Biochemist: The target is the bacterial flagellar protein FliT, and we have one starting minibinder.
Target sequence: MDNKTYIHILTDTLIKKNNQLDKLLQITALQEQYINEPNLDMDKFEQTFAEKEEYIEQINLLDDGFEKIYLHIQDELSTKRIEHKEQIKTLQDLIRKITEKSTKLQAAELRNKNKMEAYFLNRKKEIKNFKLSSRTATNYYNSMRNQPIGESYFLDKKK
Starting binder sequence: MSKKLKEAELEKLFKEFKELQKKVKKYFDLMDDDDDDDGGEAFDELIRFAFEPFRILRKLFKVKRKEVKEQLE

Co-folded model of the target and the binder:
């Protein structure tokens, strides 16, 4: 296999990785949509992780293939950059896009993490407020039970 | 405890990614300068940027997947 063929395979692999990253961005946006809904559907949200895992596995295969092909051409690309200037520029552009999409993915993962934390914190707040309301009603009931019925009833009405 | 360890791991991975982003930005800023002094080490950095960001993202996905499953319980 000649050097031109190795460089073409690297380029093709990066194009395919860019396409898979686009699909990851789409499913991650769908996850963000589900988190933003008033009633988060945890079943749908969990199903998006299975789909993401499929794209992640495809990218893992592309990365393994890329690394193996690069080992064959590493010295050529490092020492003869002028001879391969146009192909290297194409690789550079594709890798820049991969880093930009990876940055977008990382930002979306952080936003989704923060929204999940807010969701569960709000649920804990609602449970705590329910418990406080129940405790207040229980305390009021216990206060009435410990006093003659007439006195407790009239005292509460004036307050 | 397991929940606190996962959050610490996520924070570490986000920090690692941010440090990588700085290296990526520095590299492409210098490349846009169209300088010809780039040595073999600079090109090896470019190639590492082809797969290192996703290596970190994969770990992030795995930890987040585990955290979500535990929160459903």
């Amino acid at each position: 296999m000649d050097n031109k063929t190795y460089i073409h395979i690297l380029t093709d692999t990066l194009i395919k990785k860019n396409n898979q990253l686009d699909k990851l961005l789409q499913i991650t946006a769908l996850q963000e949509q589900y988190i933003n809904e008033p009633n988060l559907d945890m079943d749908k949200f969990e199903q998006t992780f299975a789909e993401k895992e499929e794209y992640i596995e495809q990218i893992n295969l592309l990365d393994d293939g890329f690394e193996k092909i690069y080992l064959h051409i590493q010295d050529e690309l490092s020492t003869k950059r002028i001879e391969h200037k146009e192909q290297i520029k194409t690789l550079q552009d594709l890798i820049r896009k991969i880093t930009e999409k990876s940055t977008k993915l990382q930002a979306a993962e952080l936003r989704n993490k923060n929204k999940m934390e807010a969701y569960f914190l709000n649920r804990k707040k609602e449970i705590k407020n329910f418990k406080l309301s129940s405790r207040t009603a229980t305390n009021y009931y216990n206060s009435m039970r410990n006093q003659p019925i007439g006195e407790s009833y009239f005292l509460d009405k004036k307050k | 405890m397991s929940k606190k360890l996962k959050e610490a791991e996520l924070e570490k991975l986000f920090k690692e990614f941010k440090e990588l982003q700085k290296k990526v930005k520095k590299y492409f800023d210098l490349m846009d300068d169209d300088d010809d002094d780039d040595g073999g080490e600079a090109f090896d950095e470019l190639i590492r940027f082809a797969f290192e960001p996703f290596r970190i993202l994969r770990k992030l996905f795995k930890v987040k997947r585990k955290e979500v499953k535990e929160q459903l319980e």
Everything we say about structure or binding comes from computation; nothing here has been measured. Take P53M and F54E on the binder's helix 2. Pro53 only grazes the target's Thr99 and Ser102, while Phe54 rests against the target's Leu21, Leu24, Ile56 and Ile59. Is this pair an upgrade over the starting design for binding?

Structural biologist: Yes, it's a predicted upgrade, and both mutations carry forward as the running best. Met53 now sits firmly against the target's Thr99, and Glu54 leaves the greasy cluster to lie against the target's Lys17. A plausible reason is that a negative side chain suits a lysine neighbor, though the two mutations arrive together and neither can claim the credit.

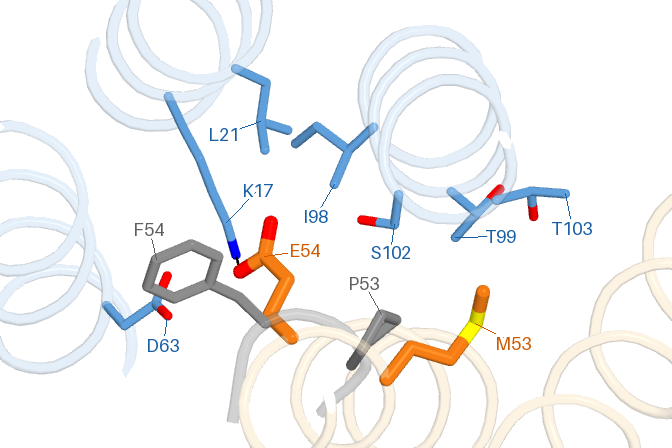
Close-up of P53M and F54E, with the old side chains in gray, the new ones in orange and target residues including Lys17, Thr99 and Ser102 in blue. The close-ups each come from a single predicted structure, whose polar contacts are dashed; the description keeps to bonds found in a majority of the models.

Biochemist: Next, E7S and F28V, both on helix 1. Glu7 sits near a like charge, the target's Glu117. Phe28 covers the target's Gln92, Ile95 and Arg96. What happens to affinity for FliT when they are introduced?

Structural biologist: Predicted affinity holds steady, so the running best is unchanged. Ser7 makes only faint contact with the target's Lys113, and Val28 keeps Arg96 but gives up Gln92 and Ile95. Perhaps relieving the repulsion at Glu117 offsets the smaller contact at 28, but that is an inference.

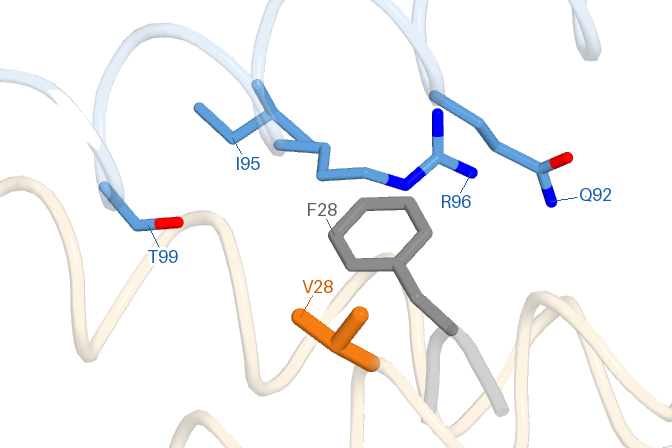
Close-up of F28V beside the target's Gln92, Ile95, Arg96 and Thr99.

Biochemist: I only have budget for variants that improve binding. Does F17W with F51L qualify? Phe17, on helix 1, touches the target's Ser102, Thr103 and Gln106. Phe51, on helix 2, lies against the target's Asp63, Phe66 and Glu67.

Structural biologist: It doesn't; predicted binding goes down, and neither mutation is kept. Trp17 holds the same three neighbors, while Leu51 keeps Asp63 and Glu67 but loses Phe66. The larger tryptophan may fit less comfortably, but the contacts don't settle which mutation is at fault.

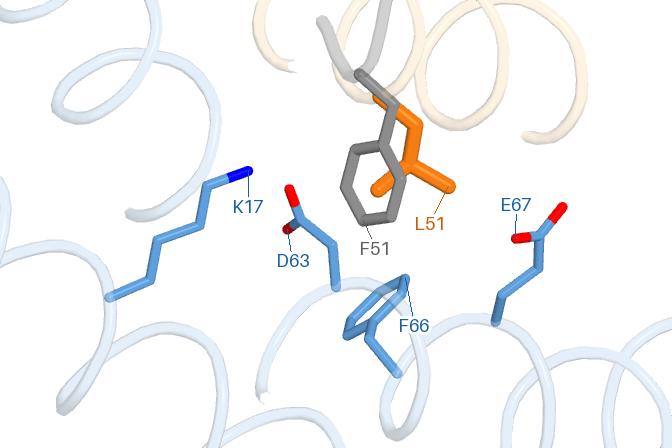
Close-up of F51L beside the target's Lys17, Asp63, Phe66 and Glu67.

Biochemist: Now M31I on helix 1, with A50R and M53L on helix 2. Met31 touches the target's Gln92, Ala50 has slight contact with the target's Ile95 and Thr99, and Met53 sits on Thr99. Does this mutant make the binder stickier?

Structural biologist: No, much less sticky by prediction, so the running best stands. Ile31 still meets Gln92, and Leu53 has only a weak hold on Thr99. Arg50 reaches Ile95 and forms a salt bridge with the target's Asp63, but also lies near the like charge of Lys17. My inference is that position 50 has little room for a long side chain, although three mutations share the blame.

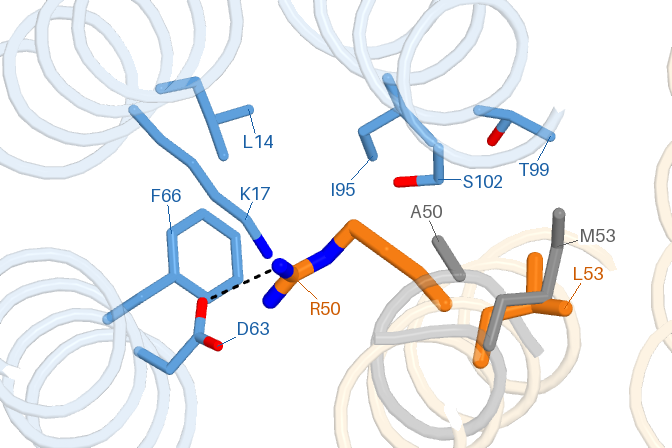
Close-up of A50R and M53L beside target residues including Lys17, Asp63, Ile95 and Thr99.

Biochemist: Consider Q21N on helix 1, with E67F and V68E on helix 2. Gln21 touches the target's Thr103, Glu67 is near the like-charged Glu117, and Val68 nestles against the target's Phe49, Met116 and Phe120. Should I prioritize this mutant?

Structural biologist: No particular reason; predicted binding is about unchanged, and the running best stays. Asn21 hydrogen-bonds to Thr103, and Phe67 now lies against Glu117. Glu68 keeps only loose contact around Phe49 and Met116. Removing one like-charge pair may compensate for the weaker contact at 68.

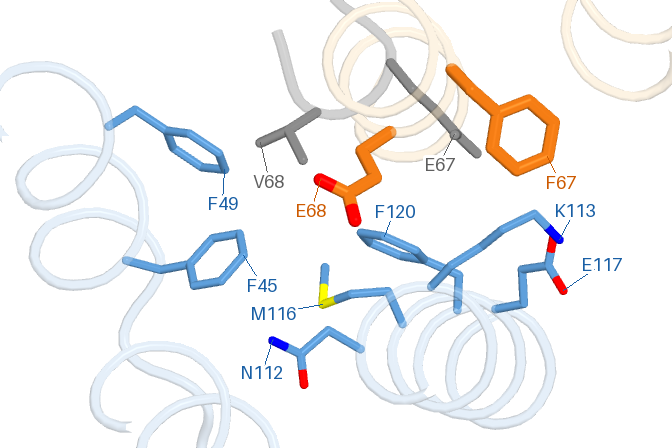
Close-up of E67F and V68E beside target residues including Phe49, Met116, Glu117 and Phe120.

Biochemist: Assume F14Y and F28N are introduced on helix 1. Phe14 contacts the target's Gln106, Leu110 and Lys113, and Phe28 covers Gln92, Ile95 and Arg96. Is binding predicted to drop?

Structural biologist: No, it's predicted to stay about level, which leaves the running best in place. Tyr14 keeps Gln106 and Leu110 but not Lys113. Asn28 trades its contacts with Ile95 and Arg96 for hydrogen bonds to Gln92, from both its backbone and its side chain. Those polar contacts may make up for the lost aromatic surface.

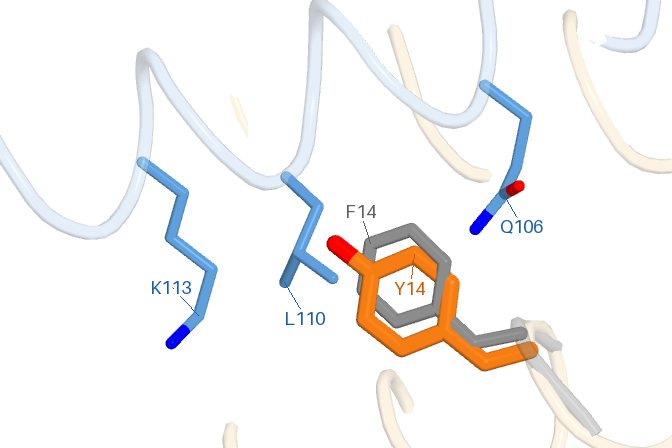
Close-up of F14Y beside the target's Gln106, Leu110 and Lys113.

Biochemist: Here are three close substitutions: L10V on helix 1, and R58K and L72I on helix 2. Leu10 touches the target's Lys113. Arg58 lies against the target's Ile56 and Asn60, with a hydrogen bond to Asn60 and a salt bridge to Asp63. Leu72 meets the target's Met42 and Glu46. Is this mutant an upgrade?

Structural biologist: No, it's a sideways move by prediction, and none of the three is adopted. Val10 and Ile72 keep their neighbors, and Lys58 retains Ile56, the hydrogen bond and the salt bridge. The likely reason is that each replacement preserves the character of the original: greasy for greasy, positive for positive.

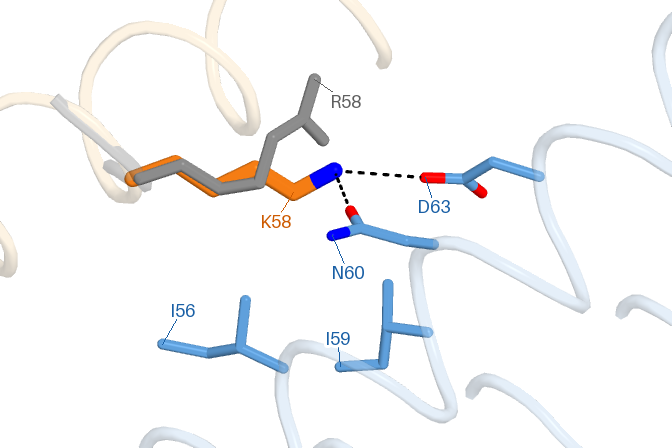
Close-up of R58K beside the target's Ile56, Ile59, Asn60 and Asp63.

Biochemist: What happens to affinity with F17L and M31L on helix 1 and L72R on helix 2? Phe17 touches Ser102, Thr103 and Gln106, Met31 touches Gln92, and Leu72 touches Met42 and Glu46, all on the target.

Structural biologist: Predicted affinity rises, and this mutant becomes the running best, so all three mutations carry forward alongside P53M and F54E. Leu17 keeps only Gln106, and Leu31 still meets Gln92. Arg72 stays against Met42 and gains salt bridges with the target's Asp43 and Glu46. That charge pairing is a reasonable explanation, but the three mutations are not separated.

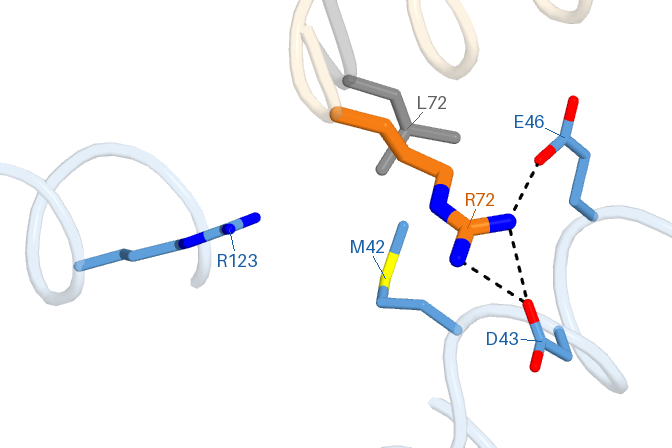
Close-up of L72R beside the target's Met42, Asp43, Glu46 and Arg123.

Biochemist: On helix 2, F51Y comes with K64D. Phe51 contacts Asp63, Phe66 and Glu67. Lys64 lies against the target's Phe49 and Lys113, and its side chain forms both a salt bridge with Glu109 and a hydrogen bond to that residue's backbone. Does the pair qualify for a budget limited to improvements?

Structural biologist: It doesn't; predicted binding goes down by a large margin, and the running best holds. Tyr51 hydrogen-bonds to the backbone of Asp63 but loses Phe66 and Glu67. Asp64 touches Phe49 and Met116, and now sets a negative charge near Glu109. Swapping attraction for repulsion there is the likeliest problem, though F51Y may contribute.

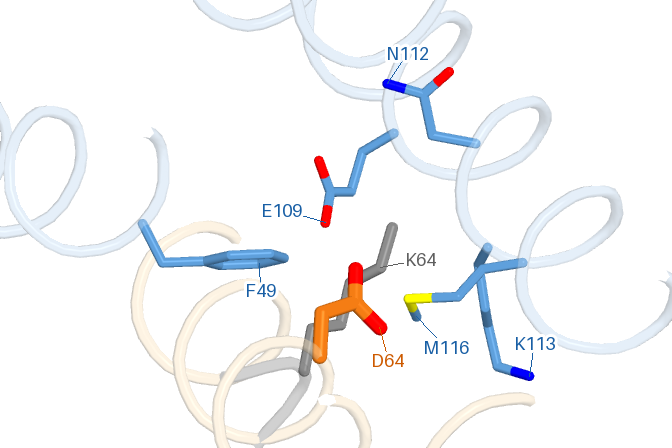
Close-up of K64D beside target residues including Phe49, Glu109, Lys113 and Met116.

Biochemist: Does F28A on helix 1, with R65K on helix 2, make the binder stickier? Phe28 now covers Ile95 and Arg96. Arg65 lies along the target's Phe49, Ala50 and Glu53, with a salt bridge to Glu53.

Structural biologist: No, far less sticky by prediction, so both mutations are dropped. Ala28 has no lasting contact with the target, whereas Lys65 keeps Phe49 and the salt bridge. I infer that alanine is too small to replace what Phe28 covers, but the mutant doesn't isolate it.

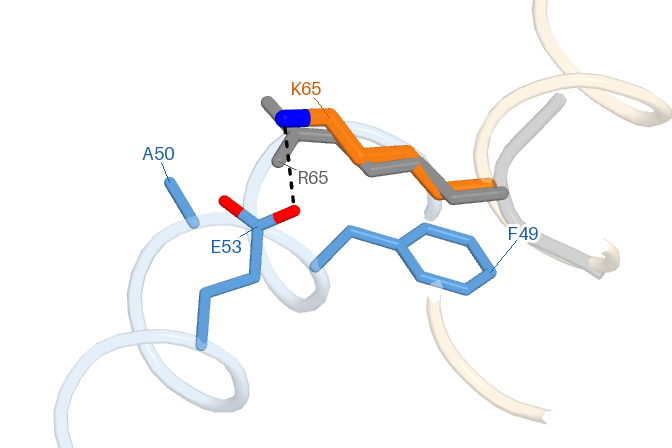
Close-up of R65K beside the target's Phe49, Ala50 and Glu53.

Biochemist: Then E7S and L20I on helix 1, with V68E on helix 2. In the running best, Glu7 and Leu20 have no steady contact with the target, while Val68 sits against Glu46, Phe49 and Met116. Should I prioritize this one?

Structural biologist: No, deprioritize it; predicted binding falls, and the running best remains. Ser7 comes only loosely near Glu117, Ile20 still touches nothing, and Glu68 has just a light hold on Phe45 and Phe49. The contacts don't give a clear cause, since V68E also appears in the mutant with Q21N and E67F, which held level.

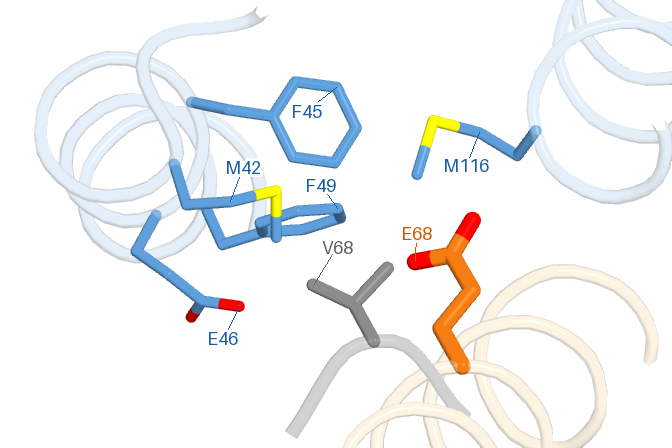
Close-up of V68E beside target residues including Phe45, Glu46, Phe49 and Met116.

Biochemist: Assume D37S, in the loop, and G40V, at the start of helix 2. Asp37 has a salt bridge with the target's Arg81 and a hydrogen bond to Gln92. Gly40 has slight contact with the target's Ser78 and Arg81. Is binding predicted to drop?

Structural biologist: Yes, it's predicted to drop, and neither mutation is kept. Val40 settles against Ser78 and Arg81, but Ser37 has no steady contact. Losing the charge pair with Arg81 is the probable reason, with G40V's share unknown.

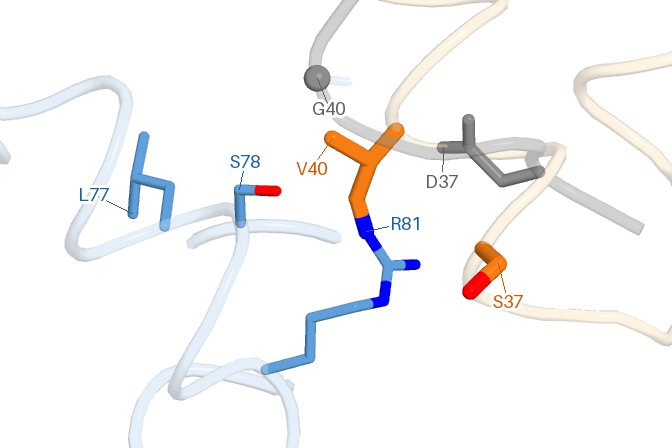
Close-up of D37S and G40V beside the target's Leu77, Ser78 and Arg81, with the old binder laid onto the new pose.

Biochemist: Is G40A with K64A, both on helix 2, an upgrade? Gly40 lightly meets Ser78 and Arg81; Lys64 has its contacts with Phe49 and Lys113 and its polar links to Glu109.

Structural biologist: No, it's a predicted downgrade, so the running best stands. Ala40 rests on Arg81, while Ala64 is left with faint contact to Phe49 and Glu109. The loss of the positive charge facing Glu109 likely matters, in keeping with the result for K64D.

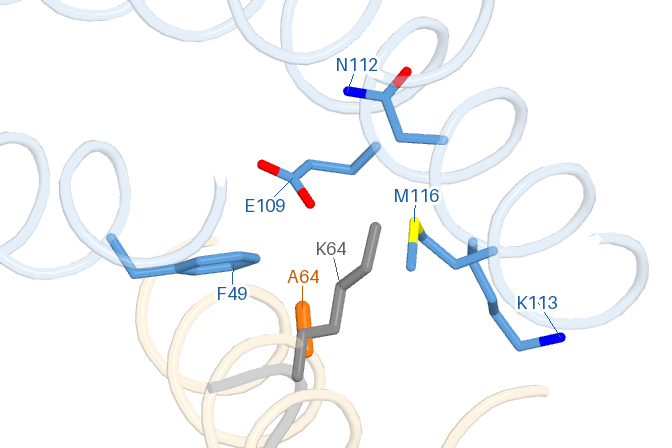
Close-up of K64A beside target residues including Phe49, Glu109, Lys113 and Met116.

Biochemist: What happens to affinity with E7S on helix 1 and A50F on helix 2? Glu7 has no steady contact, and Ala50 lightly meets Ile95 and Thr99.

Structural biologist: Predicted affinity falls sharply, and the running best is retained. Ser7 gains slight contact with Lys113 and Glu117. Phe50 actually gains neighbors: the target's Leu14, Lys17, Ile95 and Ile98. More contact doesn't help here, and a fair inference, shared with A50R, is that a bulky side chain crowds this spot.

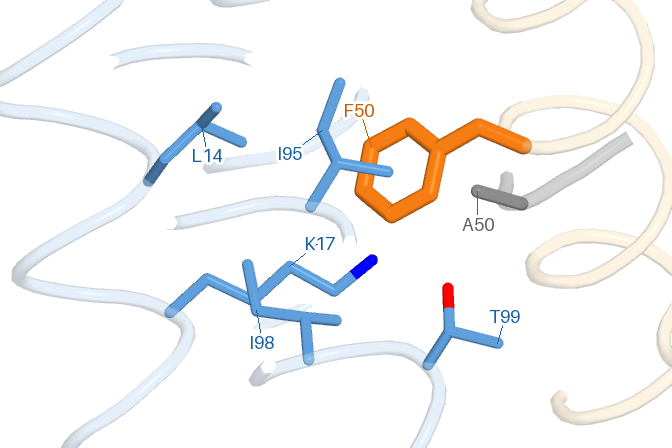
Close-up of A50F beside target residues including Leu14, Lys17, Ile95 and Ile98.

Biochemist: Does L57V with K62R, again on helix 2, qualify as an improvement? Leu57 sits against the target's Ser102 and Leu105, and Lys62 is loosely near Glu53 and Glu57.

Structural biologist: It doesn't; predicted binding goes down by a wide margin, and neither is adopted. Val57 keeps both neighbors, and Arg62 loses its faint contact. Such small local changes don't explain so large a fall.

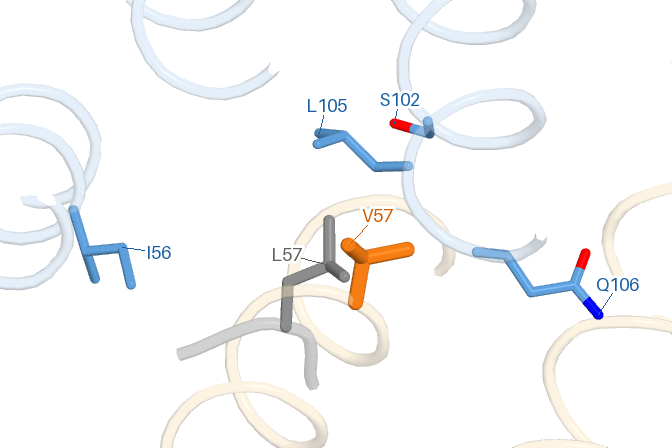
Close-up of L57V beside the target's Ile56, Ser102, Leu105 and Gln106.

Biochemist: Does Q21N on helix 1, with D44H and F51I on helix 2, make the binder stickier? Gln21 touches Thr103 and hydrogen-bonds to Gln106. Asp44 contacts the target's Tyr70 and Gln74, with hydrogen bonds to both. Phe51 meets Asp63, Phe66 and Glu67.

Structural biologist: No, about equally sticky by prediction, so the running best doesn't change. Asn21 hydrogen-bonds to Thr103 and Gln106. His44 keeps both neighbors but only the hydrogen bond to Gln74, and Ile51 loses Phe66. The polar positions probably stay level because their replacements can still hydrogen-bond.

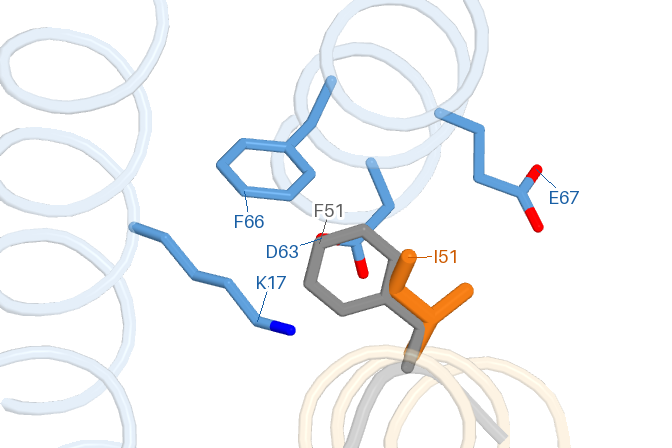
Close-up of F51I beside the target's Lys17, Asp63, Phe66 and Glu67.

Biochemist: And D44Y, L46R and F51I, all on helix 2? Asp44 and Phe51 have the contacts just described, and Leu46 sits against Ile95. Should I prioritize this mutant?

Structural biologist: No, deprioritize it; predicted binding falls, and the running best is kept. Tyr44 touches Tyr70 but loses both hydrogen bonds, Arg46 has only weak contact with Gln92 and Ile95, and Ile51 again lacks Phe66. A charged side chain is probably a poor match for Ile95, though D44Y could also contribute.

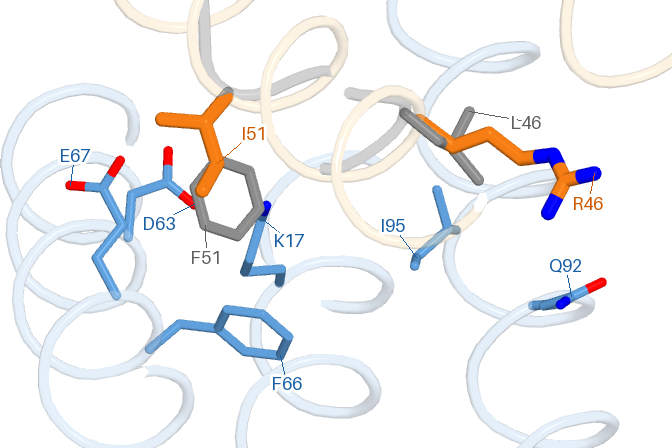
Close-up of L46R and F51I beside target residues including Asp63, Phe66, Gln92 and Ile95.

Biochemist: So which design comes out on top?

Structural biologist: The one carrying F17L, M31L, P53M, F54E and L72R, which is predicted to bind better than the starting design.
Final binder sequence: MSKKLKEAELEKLFKELKELQKKVKKYFDLLDDDDDDDGGEAFDELIRFAFEMERILRKLFKVKRKEVKEQRE

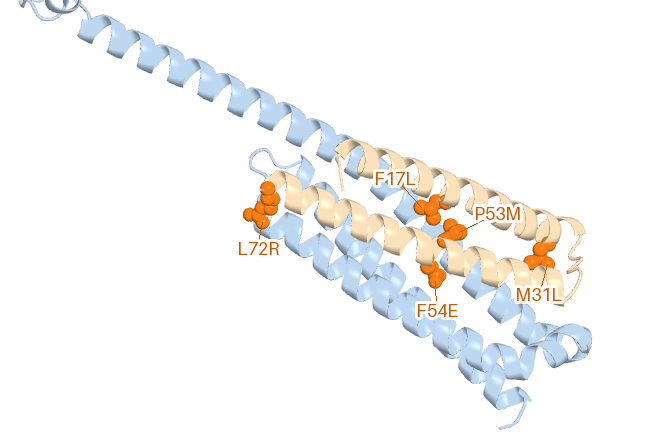
The whole final complex, with the target in pale blue, the binder in pale orange and the side chains that differ from the start (Leu17, Leu31, Met53, Glu54 and Arg72) as orange spheres.

Biochemist: What does FliT want from a binder, then?

Structural biologist: The predictions favor matching charge along helix 2. Position 64 wants a positive side chain facing the target's Glu109: both the neutral and the negative replacement came with losses. Arginine at 72, near Asp43 and Glu46, and glutamate at 54, near Lys17, both belong to improved mutants, though each arrived with other mutations. In the loop, Asp37 looks worth keeping for Arg81.

Position 50 seems to want a small residue, since arginine and phenylalanine each accompanied a large fall. Leu46 suits greasy Ile95 better than arginine appears to. At 28, valine and asparagine were tolerated, but alanine came with a large loss, so some reach or hydrogen bonding seems useful. Leucine at 17 and 31 is part of the best design, while tryptophan at 17 and isoleucine at 31 appeared only in weaker mutants.

Other places look more forgiving. Close swaps at 10, 14, 21 and 58 stayed level in the combinations tried. Position 44 accepts histidine, but tyrosine came with a loss. Evidence at 51 and 68 is mixed, so keeping Phe51 and Val68 is the cautious choice, as is keeping Leu57 and Lys62, whose joint replacement fell for no visible reason.

Above all, avoid negative charge facing Glu109 and bulk at position 50, and don't assume that added contacts mean better predicted binding.